# Editing a nanobody against a fatty-acid binding domain protein

An aspartate on one strand of the target lies where the starting nanobody's three binding loops, CDR1, CDR2 and CDR3, converge. The target is a cytosolic fatty-acid binding proteins domain-containing protein from Cordycipitaceae. Every structure and outcome here is predicted, and none is measured.

Target sequence: MSGVGGDPASPNTQASNKRFSSNHFGNIPNAISKKMQDVIIGKYRLSKTENFDAFLAEIGLGYIKRKLAQSTSPEITISRDGDRWTMVTSSALSTSQVSFVLGEDFAEDRQDGVSVTSRVTADENRSNTWTQTQKPGDGKDVTIVREFGDKELKVTSTVNGVTAHRVYVRV

Starting nanobody: QVQLVESGGGLVQPGRSLRLSCAASGYDSDLYPSAWYRQAPGKQRELVASIFRSGRINYADSVKGRFTISRDNGKNTVYLQMNSLKPEDTAVYYCNVGNNAYWGQGTQVTVSS

This is the structural model for those sequences.
Amino acid sequence: MSGVGGDPASPNTQASNKRFSSNHFGNIPNAISKKMQDVIIGKYRLSKTENFDAFLAEIGLGYIKRKLAQSTSPEITISRDGDRWTMVTSSALSTSQVSFVLGEDFAEDRQDGVSVTSRVTADENRSNTWTQTQKPGDGKDVTIVREFGDKELKVTSTVNGVTAHRVYVRV
Amino acid sequence: QVQLVESGGGLVQPGRSLRLSCAASGYDSDLYPSAWYRQAPGKQRELVASIFRSGRINYADSVKGRFTISRDNGKNTVYLQMNSLKPEDTAVYYCNVGNNAYWGQGTQVTVSS
């Protein structure tokens, strides 16, 4: 769900000093090493899923939409341009994309029609792990943890205590 | 490829108004969500206003009641009406569309006596 942005206005494109000019922690330019980029960038295809129907029901999808979502084998393509990451999710039913800078809020229209403010952060202690929060304001917050490995991407999605697990394999 | 061009920035006195425009060209069947960001010198870029496919609109607390985001689908243009401008609104303003996929080059807004 990521796109290619046209403006890398993040301080990462300049020899900007760290956080003294900003009291916000969202600007972590070049925090992802070249080795970690090799683990994250790539294409991934869904291999295993667990409890995804319950998760979809909890975010509010009706029966028909849940069955449609579970009948596909989505692929995720992750790329980077400067400090901007792009995730493209493709399936037989649709293609969506989202672009973001780690630590920076962004507006996202989810494929299920819910409008959220999202943020993706990298775990300081596990730099190959991303945590995305999706906040609809007056609805149910979603947390998505993505753990990137050499051959797989493990995705843990949680809403209101209901957790789904999905494993994608690198292709 | 979608290209975005912001315009409408400038130098204005406190209390005045400006209207920013962000015109999209190219294949652009999905301009949602559309958003405005701003970045002041030495500060982290911040999300200022968003307009979603559903019609829902969000504002940062610092601009709520003073700024209005809107769009004209016929012109493929998203706007930011900025009223009661304050010196702390001084920044480069950027628009984006399509789940943060496409960004403009930015337009400078300076609010100064």

That aspartate is target Asp109. Numbering runs sequentially along each chain, without an antibody scheme. Each step edits the binder's running best and is compared with it.

## Step 1

Q: What does p.Ser50Val do in CDR2?

A: It scores below the starting design, which remains the running best. Serine only grazes target Ala107, whereas valine rests against it. However, the binder shifts, and its framework residues lose contacts: Tyr37 with target Glu104 and Asp105, and Leu47 with Asp105. Those losses probably outweigh the local gain.

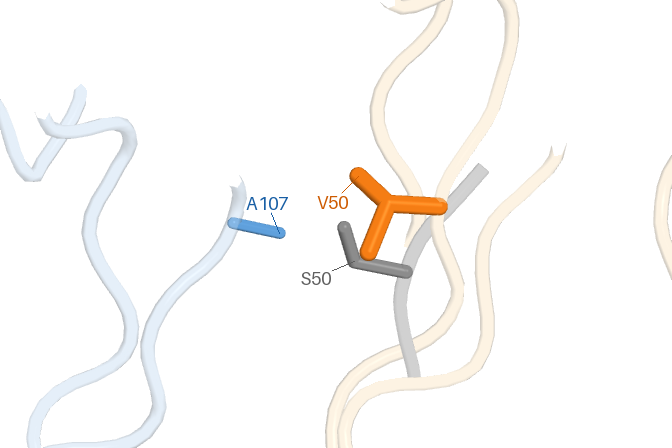
The p.Ser50Val edit beside target Ala107, with the old side chain gray, the new one orange and the target blue. Dashes in these pictures mark polar contacts in a single prediction; the discussion ignores those that don't recur across predictions.

## Step 2

Q: How do p.Tyr32His and p.Pro33Ala fare together in CDR1?

A: The pair ranks higher and is carried forward. Histidine, like tyrosine, merely brushes target Asp109. Alanine keeps proline's packing with target Ala107 and Glu108 and adds a hydrogen bond from its backbone to Asp109, plausibly through the amide hydrogen that proline lacks. In the adjusted pose, binder Arg56 gains a salt bridge to target Asp138. Neither edit can be credited alone.

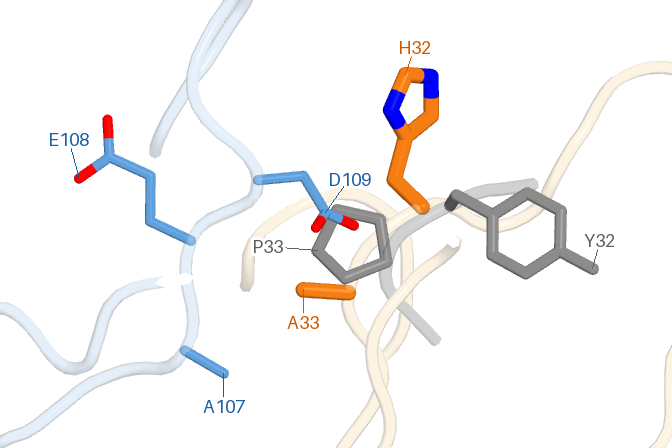
The p.Tyr32His and p.Pro33Ala edits with target Ala107, Glu108 and Asp109.

## Step 3

Q: What follows from p.Asn100Thr in CDR3?

A: The edit is expected to reduce affinity and is dropped. Asparagine hydrogen-bonds to the backbone of target Ser99 and lies against Ser99 and Phe106, while threonine only skims target Gln97 and Ser99. The framework finds new contacts as the binder moves, but binder Ala33 loses its packing. Threonine's shorter, branched side chain may be unable to reproduce asparagine's bond.

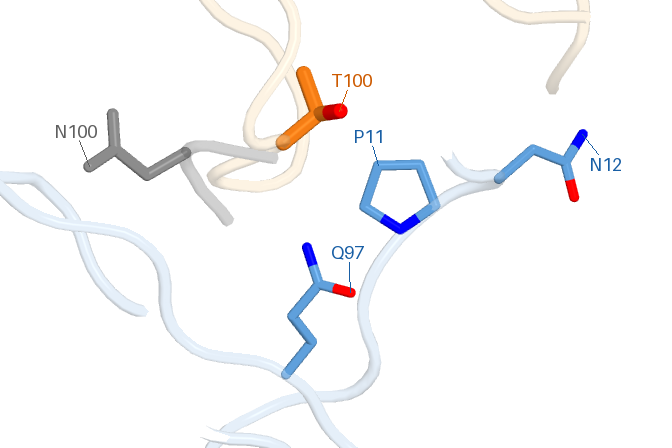
The p.Asn100Thr edit near target Pro11, Asn12 and Gln97, with the old binder laid onto the new pose.

## Step 4

Q: What happens when p.Asn100Ser accompanies p.Ala101Ser in CDR3?

A: This variant scores far below the running best and is set aside. It cannot be placed reliably on the target. The edits replace the asparagine that bonds to target Ser99 and an alanine at the fringe of target Gln97 and Ser99, and their effects cannot be separated.

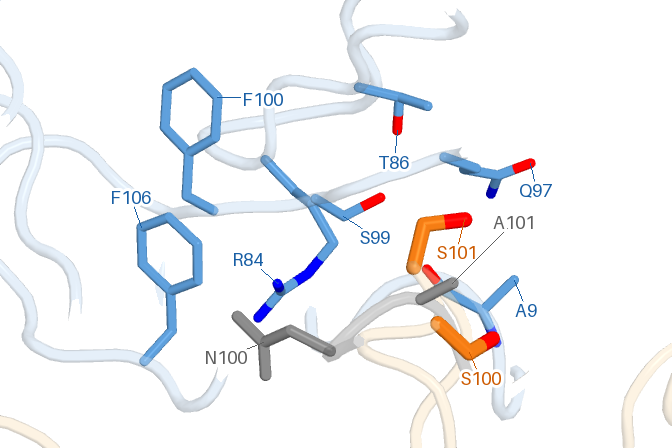
The p.Asn100Ser and p.Ala101Ser edits laid onto the earlier pose, near target Gln97, Ser99 and Phe106.

## Step 5

Q: How does an aromatic ring, p.Asn100Phe, fare in CDR3?

A: It ranks far lower, so asparagine stays. No dependable binding arrangement emerges. Although target Phe106 offers a hydrophobic neighbour, the ring cannot supply asparagine's hydrogen bond to target Ser99 and may be too bulky.

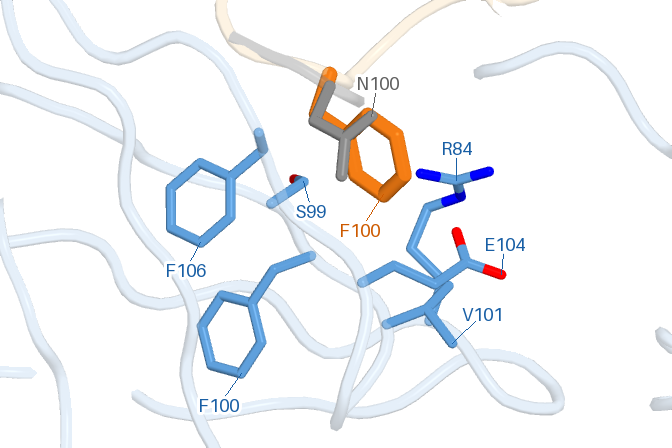
The p.Asn100Phe edit with target Arg84, Ser99 and Phe106.

## Step 6

Q: What comes of removing a CDR2 hydroxyl with p.Ser54Ala?

A: The ranking is essentially unchanged, and the edit is not kept. Serine has marginal contact with target Ser115, and alanine has no consistent partner. The salt bridge from binder Arg56 to target Asp138 also disappears, suggesting that it contributes little here.

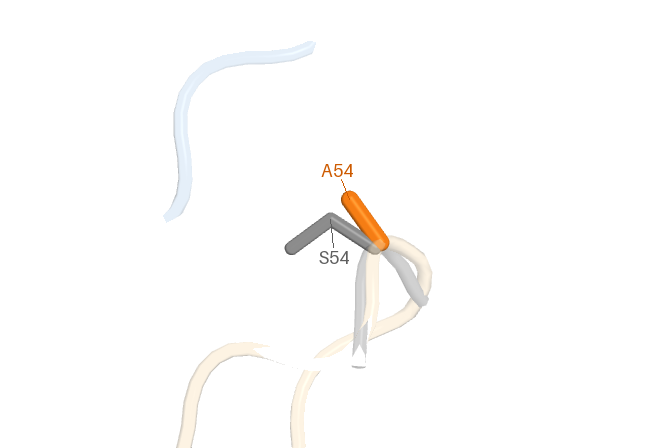
The p.Ser54Ala edit, with the old binder laid onto the new pose and no target residue close enough to draw.

## Step 7

Q: What is the effect of p.Tyr102Met at the end of CDR3?

A: Methionine scores below tyrosine and is discarded. Neither side chain engages the target steadily, so direct contacts do not explain the result. Binder Asn99 loses its packing with target Glu108 as the pose moves, which hints that the ring supports the loop indirectly.

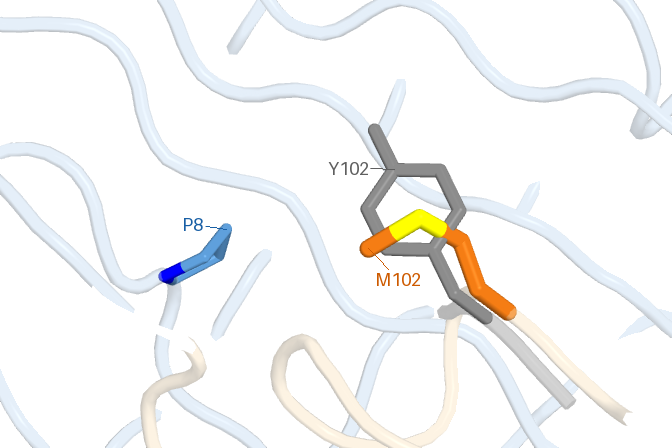
The p.Tyr102Met edit with target Pro8.

## Step 8

Q: How does the design respond to p.Asn99Asp in CDR3?

A: A large reduction in affinity is expected, and the running best stands. Asparagine's side chain hydrogen-bonds to the backbones of target Gln97 and Asp109, while its main chain pairs with target Ser99. Aspartate loses these bonds and brings negative charge close to Asp109, and binder Ala33 loses its own bond to that residue. Repulsion and the missing amide donor probably both contribute.

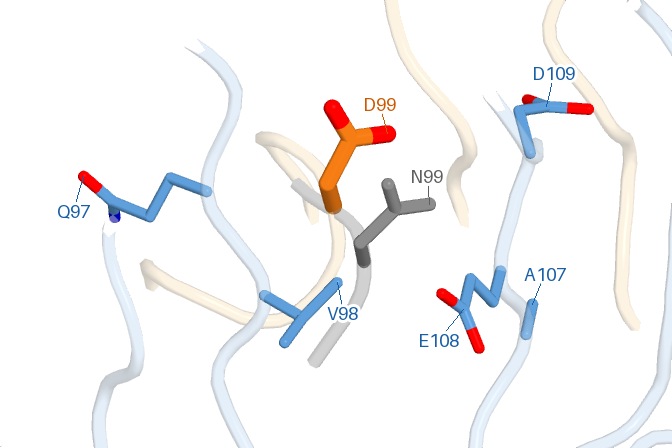
The p.Asn99Asp edit among target Gln97, Val98, Glu108 and Asp109.

## Step 9

Q: Where does p.Tyr102Phe in CDR3 leave the design?

A: It ranks about level, and tyrosine is retained. Neither ring has a lasting target contact. Taken with the methionine result, this suggests that the aromatic ring is useful here and its hydroxyl is dispensable.

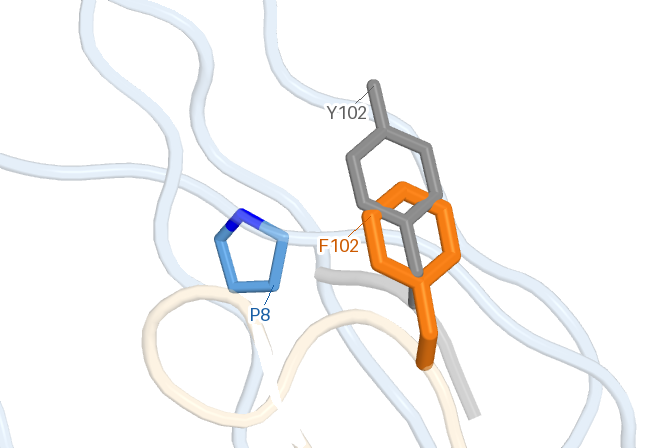
The p.Tyr102Phe edit with target Pro8.

## Step 10

Q: What does p.Arg56Asn do in CDR2?

A: It scores about the same as the running best and is not adopted. Arginine reaches the backbone of target Pro136 and forms a salt bridge with Asp138. The shorter asparagine instead hydrogen-bonds to target Ser115, as binder Ser54 now does too. The exchange of polar contacts appears roughly even.

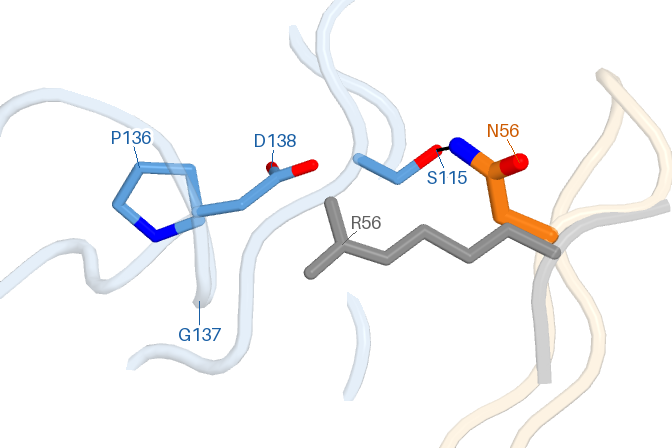
The p.Arg56Asn edit with target Ser115, Pro136 and Asp138.

## Step 11

Q: What comes of adding a CDR2 hydroxyl with p.Phe52Tyr?

A: Predicted affinity hardly moves, so phenylalanine stays. Both rings cover target Ala107, Glu108, Asp109, Ser115 and Val116. Tyrosine adds hydrogen bonds to target Thr117 and the Val116 backbone, but these may only repay the cost of taking its hydroxyl out of water.

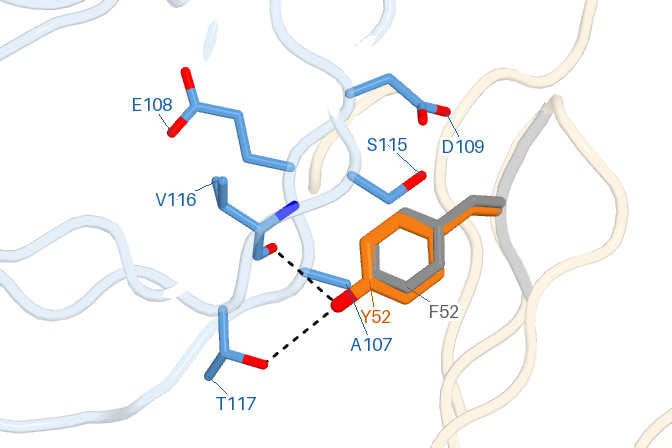
The p.Phe52Tyr edit with target Ala107 to Asp109 and Ser115 to Thr117.

## Step 12

Q: How does p.Phe52Ile compare at the same position?

A: Isoleucine ranks far lower and is rejected. The variant has no trustworthy pose from which to read contacts. A flat ring apparently spans the target strands bearing Ala107 and Val116 in a way that a branched aliphatic side chain cannot, however hydrophobic.

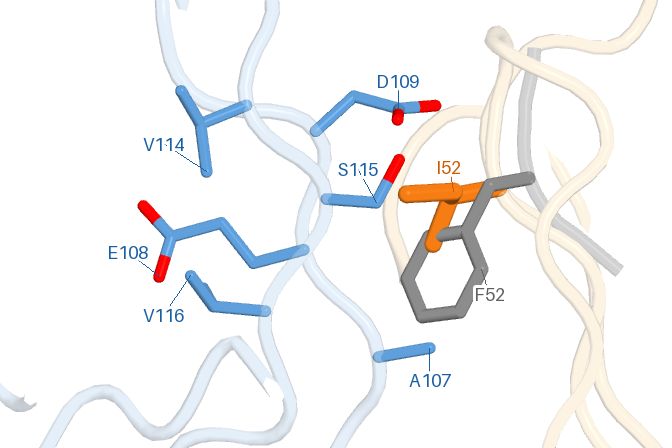
The p.Phe52Ile edit laid onto the earlier pose, near target Ala107 to Asp109 and Val114 to Val116.

## Step 13

Q: What happens with p.Asn100Pro in CDR3?

A: The edit is expected to reduce affinity sharply and is left behind. The binder's placement becomes uncertain. Proline removes the side-chain amide that bonds to target Ser99 and also constrains the loop's backbone, either of which could disrupt the fit.

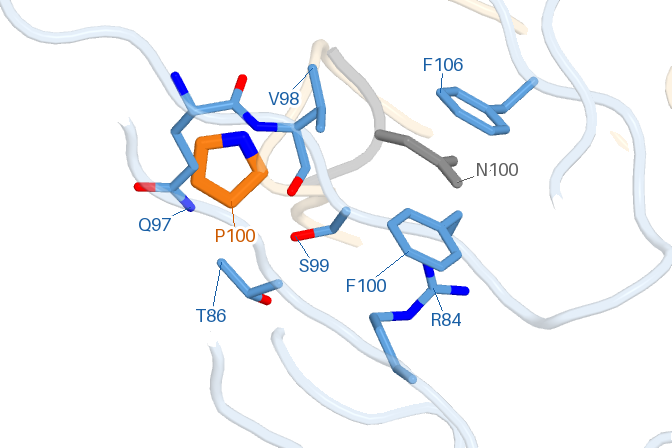
The p.Asn100Pro edit laid onto the earlier pose, near target Arg84, Ser99 and Phe106.

## Step 14

Q: What is the effect of p.Ala101Val in CDR3?

A: Valine scores above alanine and joins the running best. Where alanine just reaches target Gln97 and Ser99, valine sits against Gln97, Val98 and Ser99 in a shifted pose. Its extra methyl groups probably fill space along this strand.

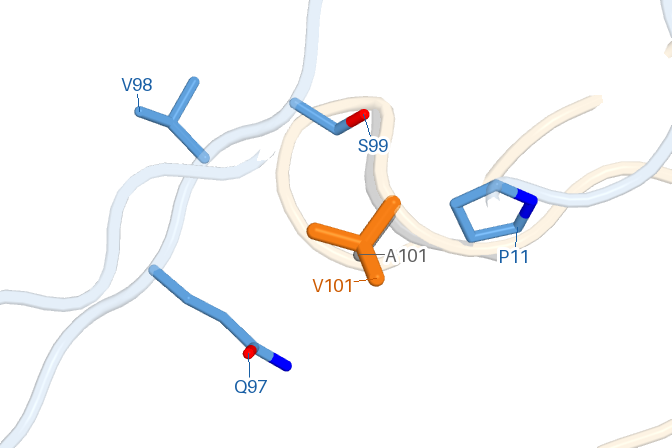
The p.Ala101Val edit with target Pro11, Gln97, Val98 and Ser99.

## Step 15

Q: How do p.Arg56Lys in CDR2 and p.Asn99Ser in CDR3 fare together?

A: They rank far lower, and neither is kept. In the running best, binder Arg56 now bonds to the backbones of target Ser115 and Pro136. Lysine keeps the Pro136 bond and forms a salt bridge with target Asp138. Serine replaces asparagine's hydrogen-bond network with glancing contacts, and binder Ala33 and Val101 lose some packing. The serine is the likelier cause, though this step does not isolate it.

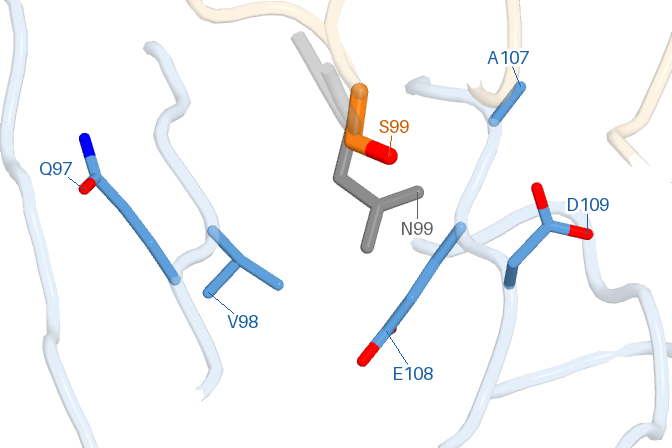
The p.Asn99Ser edit among target Gln97, Val98, Ala107 and Asp109.

## Step 16

Q: What does p.Arg56Asn do in CDR2 with binder Val101 present?

A: It is expected to enhance affinity and is carried forward. As in step 10, binder Asn56 and Ser54 hydrogen-bond to target Ser115. This time the departing arginine has bonds to the target Ser115 and Pro136 backbones but no salt bridge. There may be less to give up, although the contacts do not fully explain the difference.

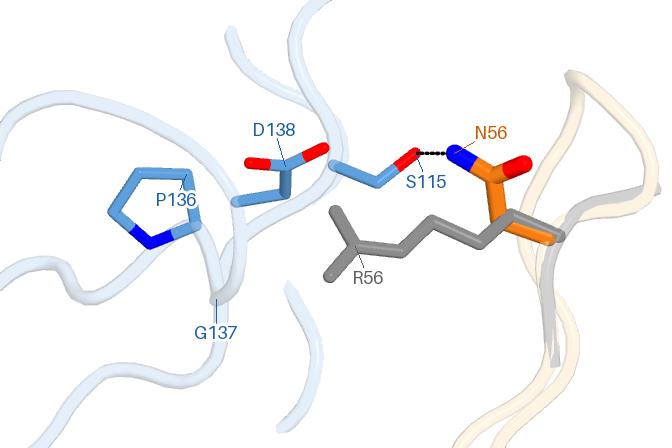
The p.Arg56Asn edit beside target Ser115, Pro136, Gly137 and Asp138.

## Step 17

Q: What follows from p.Asn100Asp in CDR3?

A: The variant scores far below the running best and is dropped. No reliable complex is predicted. Asparagine here contacts target Ser99 and Phe106, and its backbone now bonds to target Arg84. Aspartate has nearly the same shape, which points to the added charge or the lost hydrogen-bond donor.

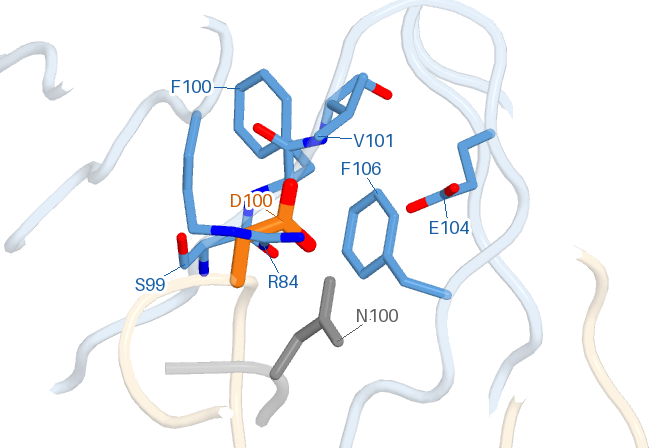
The p.Asn100Asp edit laid onto the earlier pose, near target Arg84, Ser99, Glu104 and Phe106.

## Step 18

Q: How does the design respond to p.Ala33Trp in CDR1?

A: It ranks far lower, and alanine remains. Alanine fits against target Ala107 and Glu108 with its backbone bonded to Asp109, whereas the tryptophan variant has no convincing placement. The large indole probably prevents such a close approach.

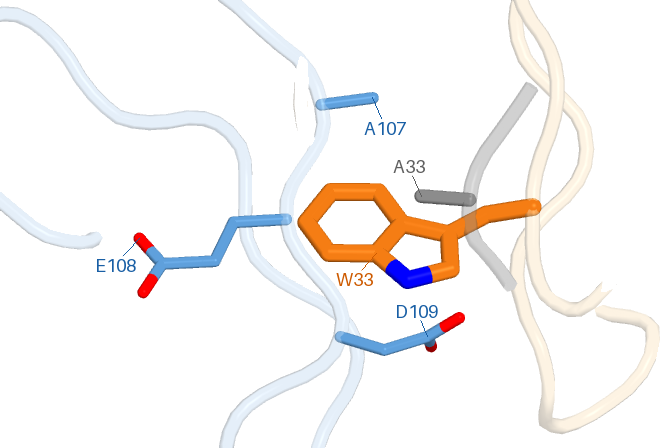
The p.Ala33Trp edit laid onto the earlier pose, near target Ala107, Glu108 and Asp109.

## What this target wants from a binder

The overall best design comes from step 16 and carries p.Tyr32His, p.Pro33Ala, p.Arg56Asn and p.Ala101Val. It ranks far higher than the start, and its interface is predicted with confidence.

Final nanobody: QVQLVESGGGLVQPGRSLRLSCAASGYDSDLHASAWYRQAPGKQRELVASIFRSGNINYADSVKGRFTISRDNGKNTVYLQMNSLKPEDTAVYYCNVGNNVYWGQGTQVTVSS

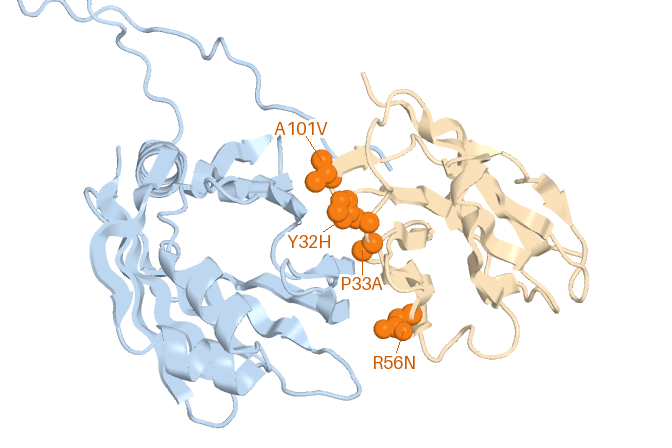
The whole final complex, with the target pale blue, the binder pale orange and side chains that differ from the start as orange spheres.

The predictions favor a CDR3 that hydrogen-bonds to the backbone of the target's strands. Binder positions 99 and 100 do best with asparagine, a neutral donor, and every variant replacing either ranks lower. Beside them, binder Val101 adds packing along target Gln97 to Ser99, and an aromatic ring is preferred at binder position 102 despite having no steady target contact.

Around target Asp109, they favor a small alanine at binder position 33, introduced together with His32, and phenylalanine or tyrosine at 52. Binder Asn56, bonded to target Ser115, helps once binder Val101 is present. The framework contacts of binder Tyr37 and Leu47 with target Glu104 to Phe106 also appear worth preserving.

The predictions argue against aspartate at binder positions 99 and 100, great bulk at 33, valine at 50, and loss of the ring at 52 or 102.